# Reading a minibinder interface on spermidine N(1)-acetyltransferase

The target, bacterial spermidine N(1)-acetyltransferase: MEIRKIEPRDFVKVDQLENENWTLASTPHVMDSSAEKIIGKIMTGTTYFLAVENDEILGILDYGPRHKSEFGRHTVTFGIMTAQEARGKGVATTLINFFIDFAKKEGFKKITIQVMGSNPAALKLYNKLGFVEEGRLKKEFFIDGEYIDDCILAFYLDKSLM

The starting design, an 82-residue minibinder: SKLYSIRKQVRVLAIHLKGKKEAGLEVTDDQLDIVVEFLEDEGLAKVPKEKYTHEELWKILVRIVSEALEELEKEVEEEEEQ

In silico complex, binder last:
């Protein structure tokens, strides 16, 4: 399993994977013109890392600045998804550990992400990897007849800021 | 179709590059690499990156993408007339 940056030849497949891993409750729309959205994200500052094995994309991590302001430049956020056929291969752990090391080398000080309170598997994984909950927006989403918390997690790349 | 998809991609690219130029901003090295590789992969332009600095590539890139979009718009019009 190799981690590499996205290339233009990946745009269609990356969009397909993003759409397959979204439900209507999480994301209300699947777009037909997918590749131009990837270009738009890249041109506004998103970087994509891919986990690849035998020319198959197993997982995607996309990161960018958490804030528009230069005063928040030290904080980054990311999204992650894995192909369903790659379950049990440690793809998410590999991508997240790669990104933590990459973000340290780039000089970032803090990673922050949002996880739905209805996703205990993700919460357990992030906790095991060293993320801590530092905020929770109660009942922030209404999905499938339930009100769901928005959990705000952080990883401090510079431990002196803890 | 593939032609329409490529045109949409080039339109988005042109919008972002023009916006950055008008704002006095530049693209990052990673963004520049993506744009050049996209243009070459889709046969829209050939840009020998090794012959140019980042600044030199940035100066011509807005023009190259605009010209590629203009050509794609002509190709779409021709296909729709058939």

The site centres on a target helix carrying Ala35, Glu36, Ile39, Gly40, Ile42 and Met43, together with a neighbouring stretch from Lys5 to Phe11. The binder's first helix lies against the target helix, while its second reaches target Lys5, Pro8, Ile42 and Met43.

Every structure and binding effect described here is predicted by computation rather than measured. Each candidate carries mutations in the binder and is compared with the parent sequence, the best design up to that point.

## 1. Gln9 to Met and His16 to Phe

What happens when two polar residues on the first helix become hydrophobic?

Prediction: The pair is expected to diminish binding sharply. In the parent, Gln9 rests against target Ala35, Glu36 and Ile39, and His16 against target Gly40 and Met43. The candidate has no reliable modelled placement, and this comparison cannot separate the two mutations.

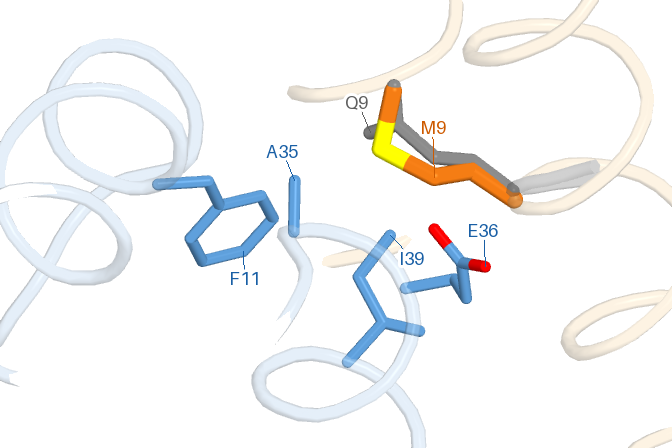
Gln9 to Met beside target Phe11, Ala35, Glu36 and Ile39, with the old side chain gray, the new one orange and target residues blue. Throughout, dashed lines are the polar contacts of just the one model drawn; a bond that most other predictions lack is treated as absent in the text.

## 2. His16 to Phe

What does Phe16 do alone?

Prediction: It too is predicted to diminish binding greatly, leaving the complex uncertain. The spot over target Gly40 and Met43 may need histidine's smaller ring or its polarity. This mutation could account for the previous result, so Met9 remains unjudged.

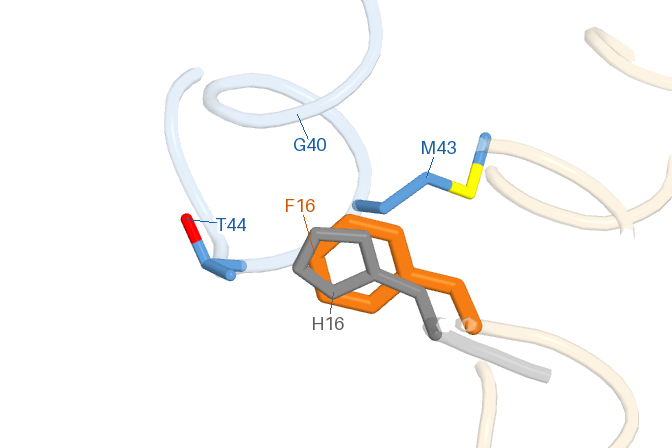
His16 to Phe near target Gly40, Met43 and Thr44.

## 3. Val12 to Thr and Leu13 to Phe

How does the first helix fare with a hydroxyl at 12 and a ring at 13?

Prediction: Together they are predicted to boost binding, and both enter the parent sequence. Phe13 keeps leucine's contacts with target Ile39 and Met43 and also reaches target Phe11. Position 12 shifts from target Glu36 to Ile39, and binder Gln9 loses touch with Glu36. Fuller coverage of the hydrophobic patch is a plausible cause, though neither mutation is tested alone.

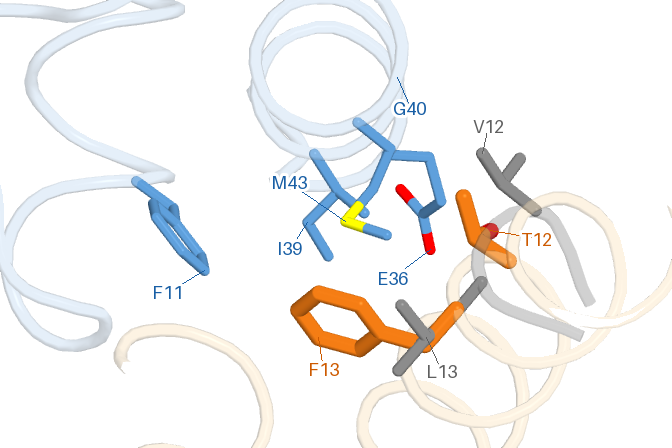
Val12 to Thr and Leu13 to Phe with target Phe11, Glu36, Ile39, Gly40 and Met43.

## 4. Phe13 to Met and Gln31 to Thr

What follows from a flexible chain at 13 and a shorter one at 31?

Prediction: Computed binding is greatly diminished, and no dependable arrangement emerges. Met13 removes the ring lying against target Phe11, Ile39 and Met43. Threonine is probably too short to reproduce Gln31's hydrogen bonds to the backbone of target Ile42 and Met43. Either loss could be responsible.

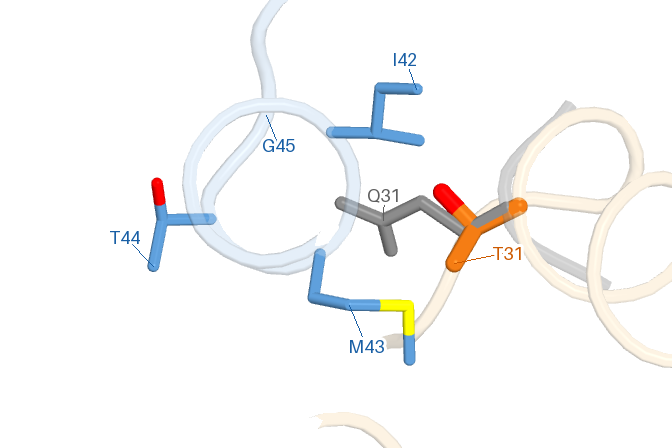
Gln31 to Thr beside target Ile42, Met43, Thr44 and Gly45.

## 5. Leu17 to Tyr

How does a larger side chain fare at this first-helix position?

Prediction: Tyrosine is predicted to diminish binding severely. Leu17 leans on target Met43 in the parent, whereas the candidate cannot be placed with confidence. Binder Phe13, His16 and Gln31 also surround that methionine, so a bulky ring may crowd them.

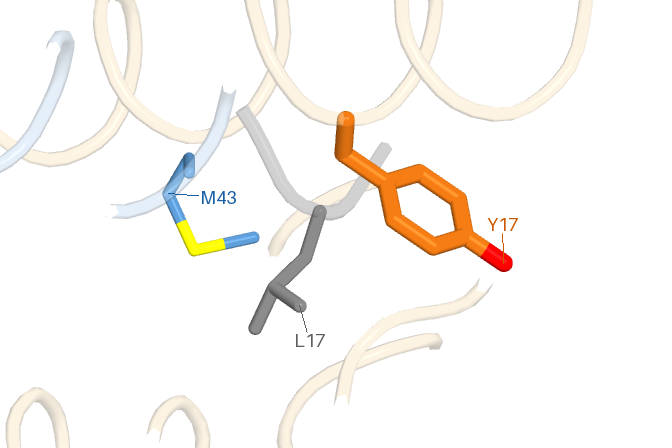
Leu17 to Tyr next to target Met43.

## 6. Asp30 to Arg

What does reversing a charge on the second helix do?

Prediction: The reversal is predicted to diminish binding. Asp30 forms a salt bridge with target Lys5, and Arg30 puts a positive charge beside that lysine instead. Arginine gains a hydrogen bond to the backbone of target Ile6, but binder Ile34 loses contact with target Pro8. The new bond apparently fails to offset the repulsion and lost contacts.

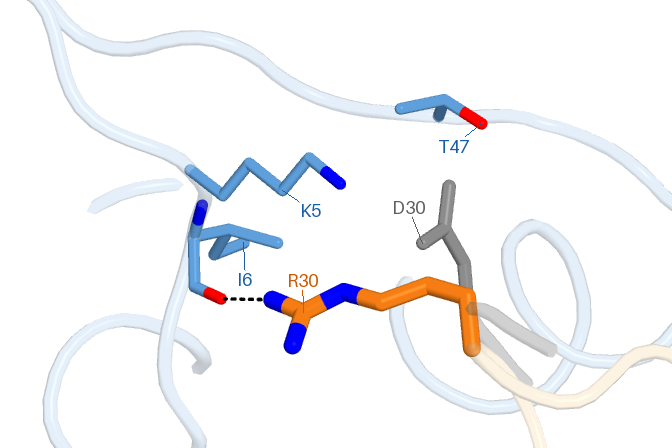
Asp30 to Arg with target Lys5, Ile6 and Thr47.

## 7. Lys8 to Leu and Lys20 to Glu

What if both of these first-helix lysines are replaced?

Prediction: Expected binding is diminished by a wide margin, with no trustworthy model of the complex. Lys8 lies against target Glu36, whose charge leucine cannot complement. Lys20 donates a hydrogen bond to the backbone of target Met43, which a carboxylate cannot do. Their separate costs are unknown.

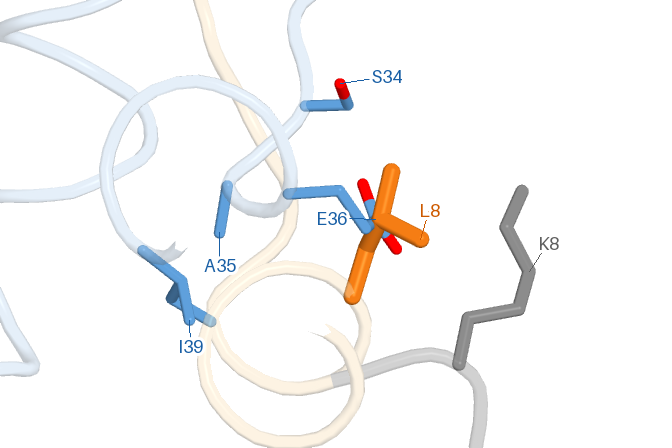
Lys8 to Leu, laid onto the parent's pose, near target Ser34, Ala35, Glu36 and Ile39.

## 8. Gln31 to Glu

How much does it matter whether this second-helix side chain is an amide or an acid?

Prediction: The acid is predicted to diminish binding drastically, and its placement is unresolved. Gln31 touches target Ile42 and Met43 and hydrogen-bonds to their backbone. Glutamate has nearly the same shape but lacks the amide hydrogens, which suggests that donating to backbone carbonyls is the important job.

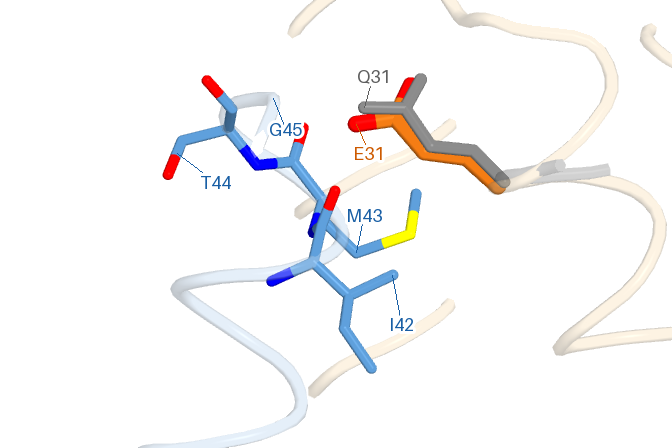
Gln31 to Glu, overlaid on the parent's pose, beside target Ile42, Met43, Thr44 and Gly45.

## 9. Ser5 to Lys and Lys20 to Trp

What comes of adding a lysine early in the first helix and a large ring further along?

Prediction: A large drop in binding is computed, without a convincing bound structure. Ser5 has no lasting contact with the target, while Lys20 bonds to the backbone of target Met43. That makes Trp20 the likelier cause, though Lys5 on the binder cannot be cleared.

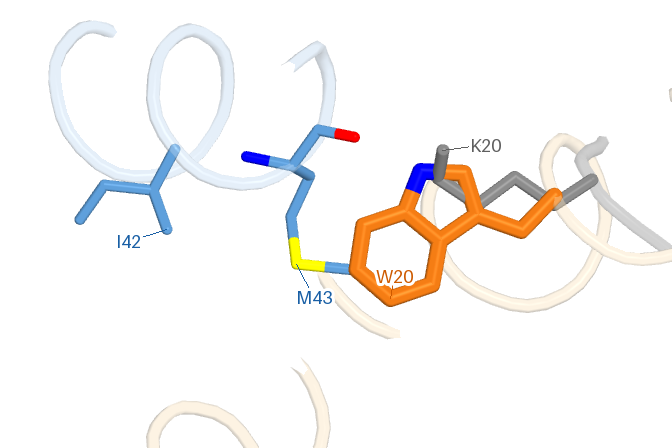
Lys20 to Trp, superimposed on the parent's pose, near target Ile42 and Met43.

## 10. Phe38 to Glu

What happens when an acid replaces this second-helix ring?

Prediction: The mutation is predicted to diminish binding heavily, leaving no credible pose. Phe38 sits against target Pro8. Aromatic faces pair well with proline rings, and glutamate would replace that nonpolar surface with a charge that prefers water.

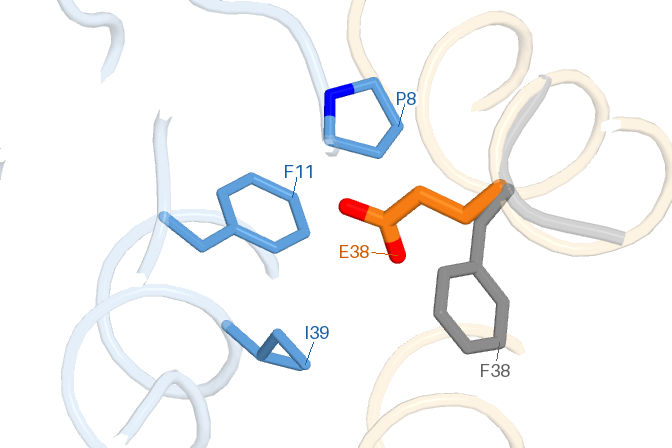
Phe38 to Glu, laid onto the parent's pose, with target Pro8, Phe11 and Ile39.

## 11. His16 to Gly

What if position 16 has no side chain at all?

Prediction: Modelled binding is strongly diminished, and the binder's position becomes uncertain. Glycine gives up the contacts with target Gly40 and Met43 and may loosen the helix. Since phenylalanine also fares poorly, histidine seems to offer a particular match of size and polarity.

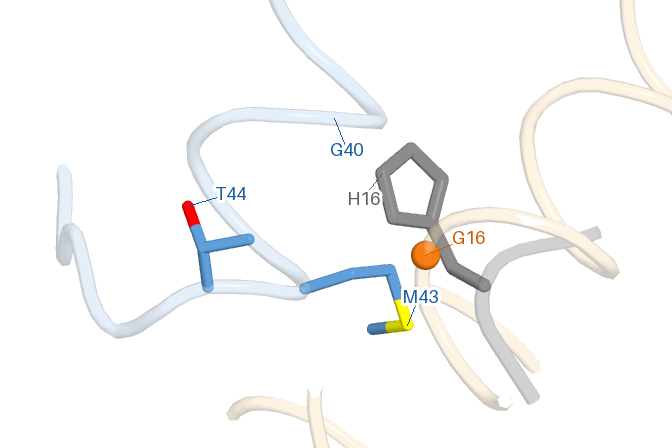
His16 to Gly near target Gly40, Met43 and Thr44.

## 12. Lys20 to Pro

How does the first helix respond to proline here?

Prediction: Proline is expected to diminish binding steeply, with no reliable complex. It cannot supply lysine's hydrogen bond to the backbone of target Met43, and it may distort the helix. Every replacement tried here removes the lysine amine, consistent with that bond mattering but not proof of it.

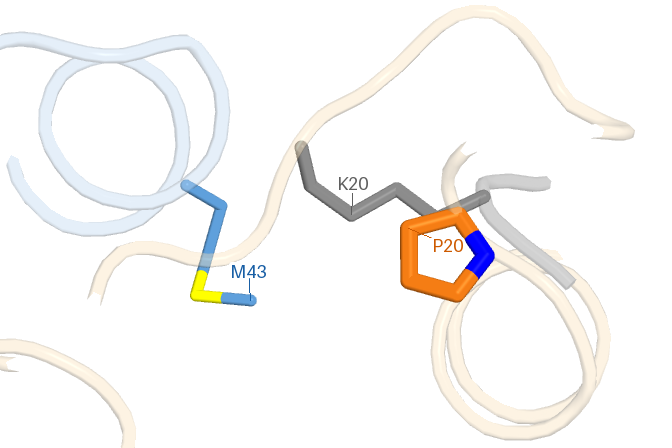
Lys20 to Pro, overlaid on the parent's pose, beside target Met43.

## 13. Phe13 to Tyr and Glu37 to Leu

What results from adding a hydroxyl at 13 while removing a charge at 37?

Prediction: The combination is predicted to diminish binding greatly, and the fit is unresolved. Tyr13 could push a polar group among target Phe11, Ile39 and Met43. Leu37 replaces an acid that touches target Glu7 and Pro8, and its branched shape might fit badly. Neither mutation can be singled out.

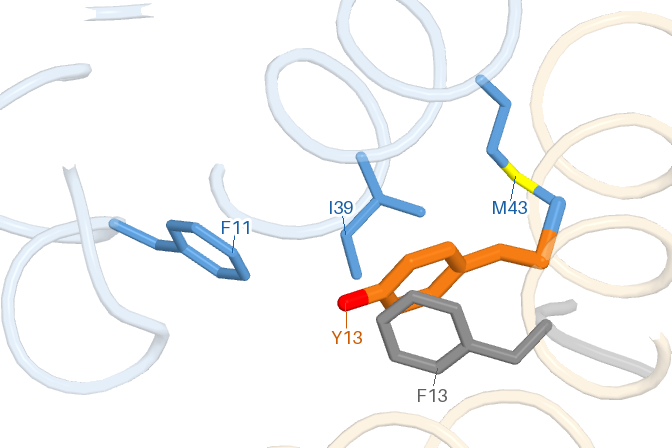
Phe13 to Tyr among target Phe11, Ile39 and Met43.

## 14. Phe38 to Tyr

What if the ring at 38 stays but gains a hydroxyl?

Prediction: This small addition is predicted to diminish binding sharply, yielding no dependable placement. Tyrosine could in principle still cover target Pro8, so that contact does not explain the result. Together with Glu38, it hints that the position tolerates polar groups poorly.

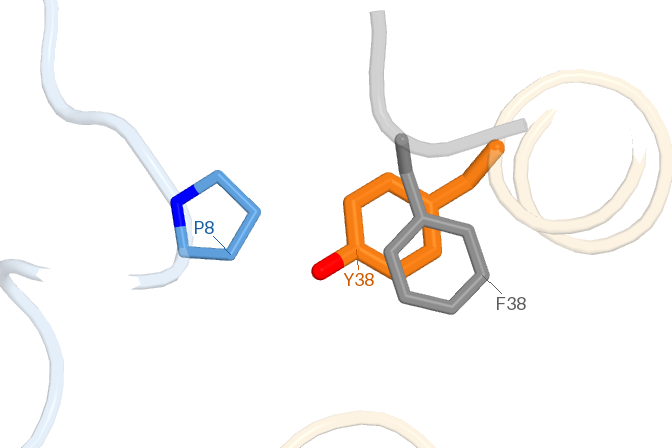
Phe38 to Tyr against target Pro8.

## 15. Glu37 to Met

What does an unbranched, neutral side chain do at this second-helix position?

Prediction: Methionine is predicted to boost binding and joins the parent sequence. Glu37 holds its negative charge close to target Glu7. Met37 keeps the contacts with target Glu7 and Pro8 without that charge, so relief of repulsion is the likely reason. Leu37 also removes the charge, but its result may reflect its shape or the accompanying Tyr13.

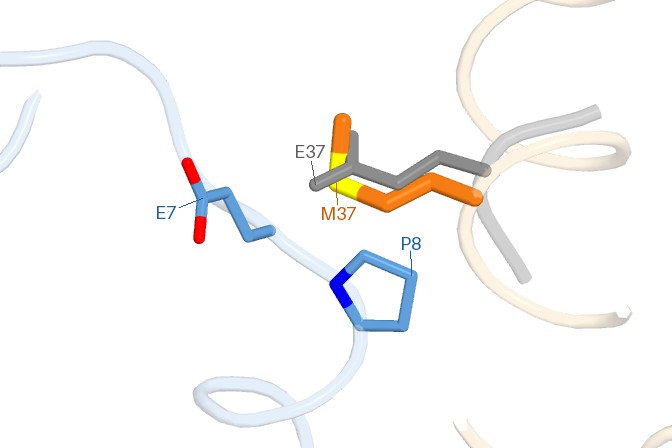
Glu37 to Met with target Glu7 and Pro8.

## 16. Lys2 to Arg

What does exchanging one basic residue for another do at the start of the first helix?

Prediction: Computed binding is essentially unchanged. Neither side chain makes a persistent contact with the target, and the parent sequence keeps Lys2.

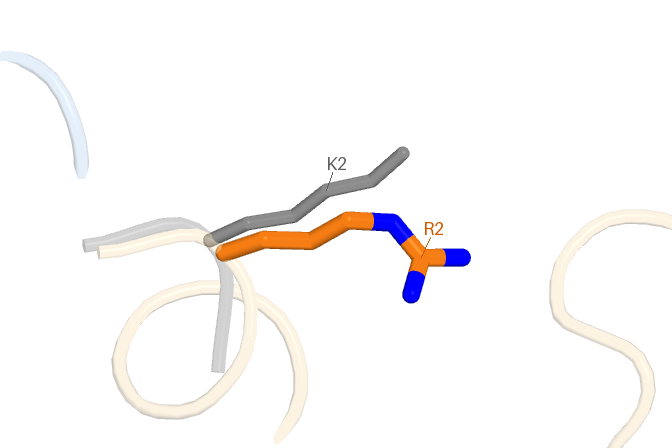
Lys2 to Arg, with no target residue close enough to be drawn.

## What the target asks of a binder

The best design is candidate 15: SKLYSIRKQVRTFAIHLKGKKEAGLEVTDDQLDIVVMFLEDEGLAKVPKEKYTHEELWKILVRIVSEALEELEKEVEEEEEQ

It carries Val12 to Thr, Leu13 to Phe and Glu37 to Met. Its interface is modelled with confidence, and it is predicted to bind far better than the starting design.

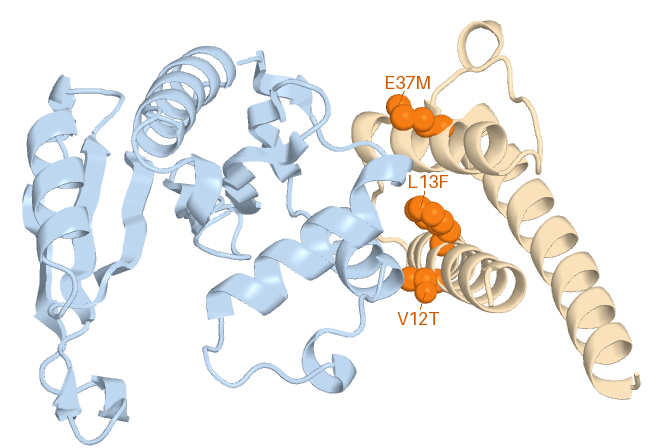
The final complex, with the target pale blue, the binder pale orange and side chains that differ from the start as orange spheres.

The predictions favor close packing on the target's Phe11, Ile39 and Met43 patch. Binder Phe13 spans it, with Thr12 alongside on target Glu36 and Ile39, although their benefit is seen only as a pair. Met43 is also flanked by binder Leu17 and His16, with the histidine covering target Gly40. Binder Lys8 and Gln9 rest on the earlier part of that target helix, but neither is tested alone.

At the target's Ile42 and Met43 backbone, the predictions favor hydrogen-bond donors with enough reach, binder Gln31 and Lys20. Around target Pro8 they favor nonpolar side chains, binder Ile34, Met37 and Phe38. They also favor an acid at binder position 30, facing target Lys5.

The predictions argue against like charges beside target Lys5 or Glu7, an acid at binder position 31, proline at 20, phenylalanine or glycine at 16, tyrosine at 17, and polar groups at 38.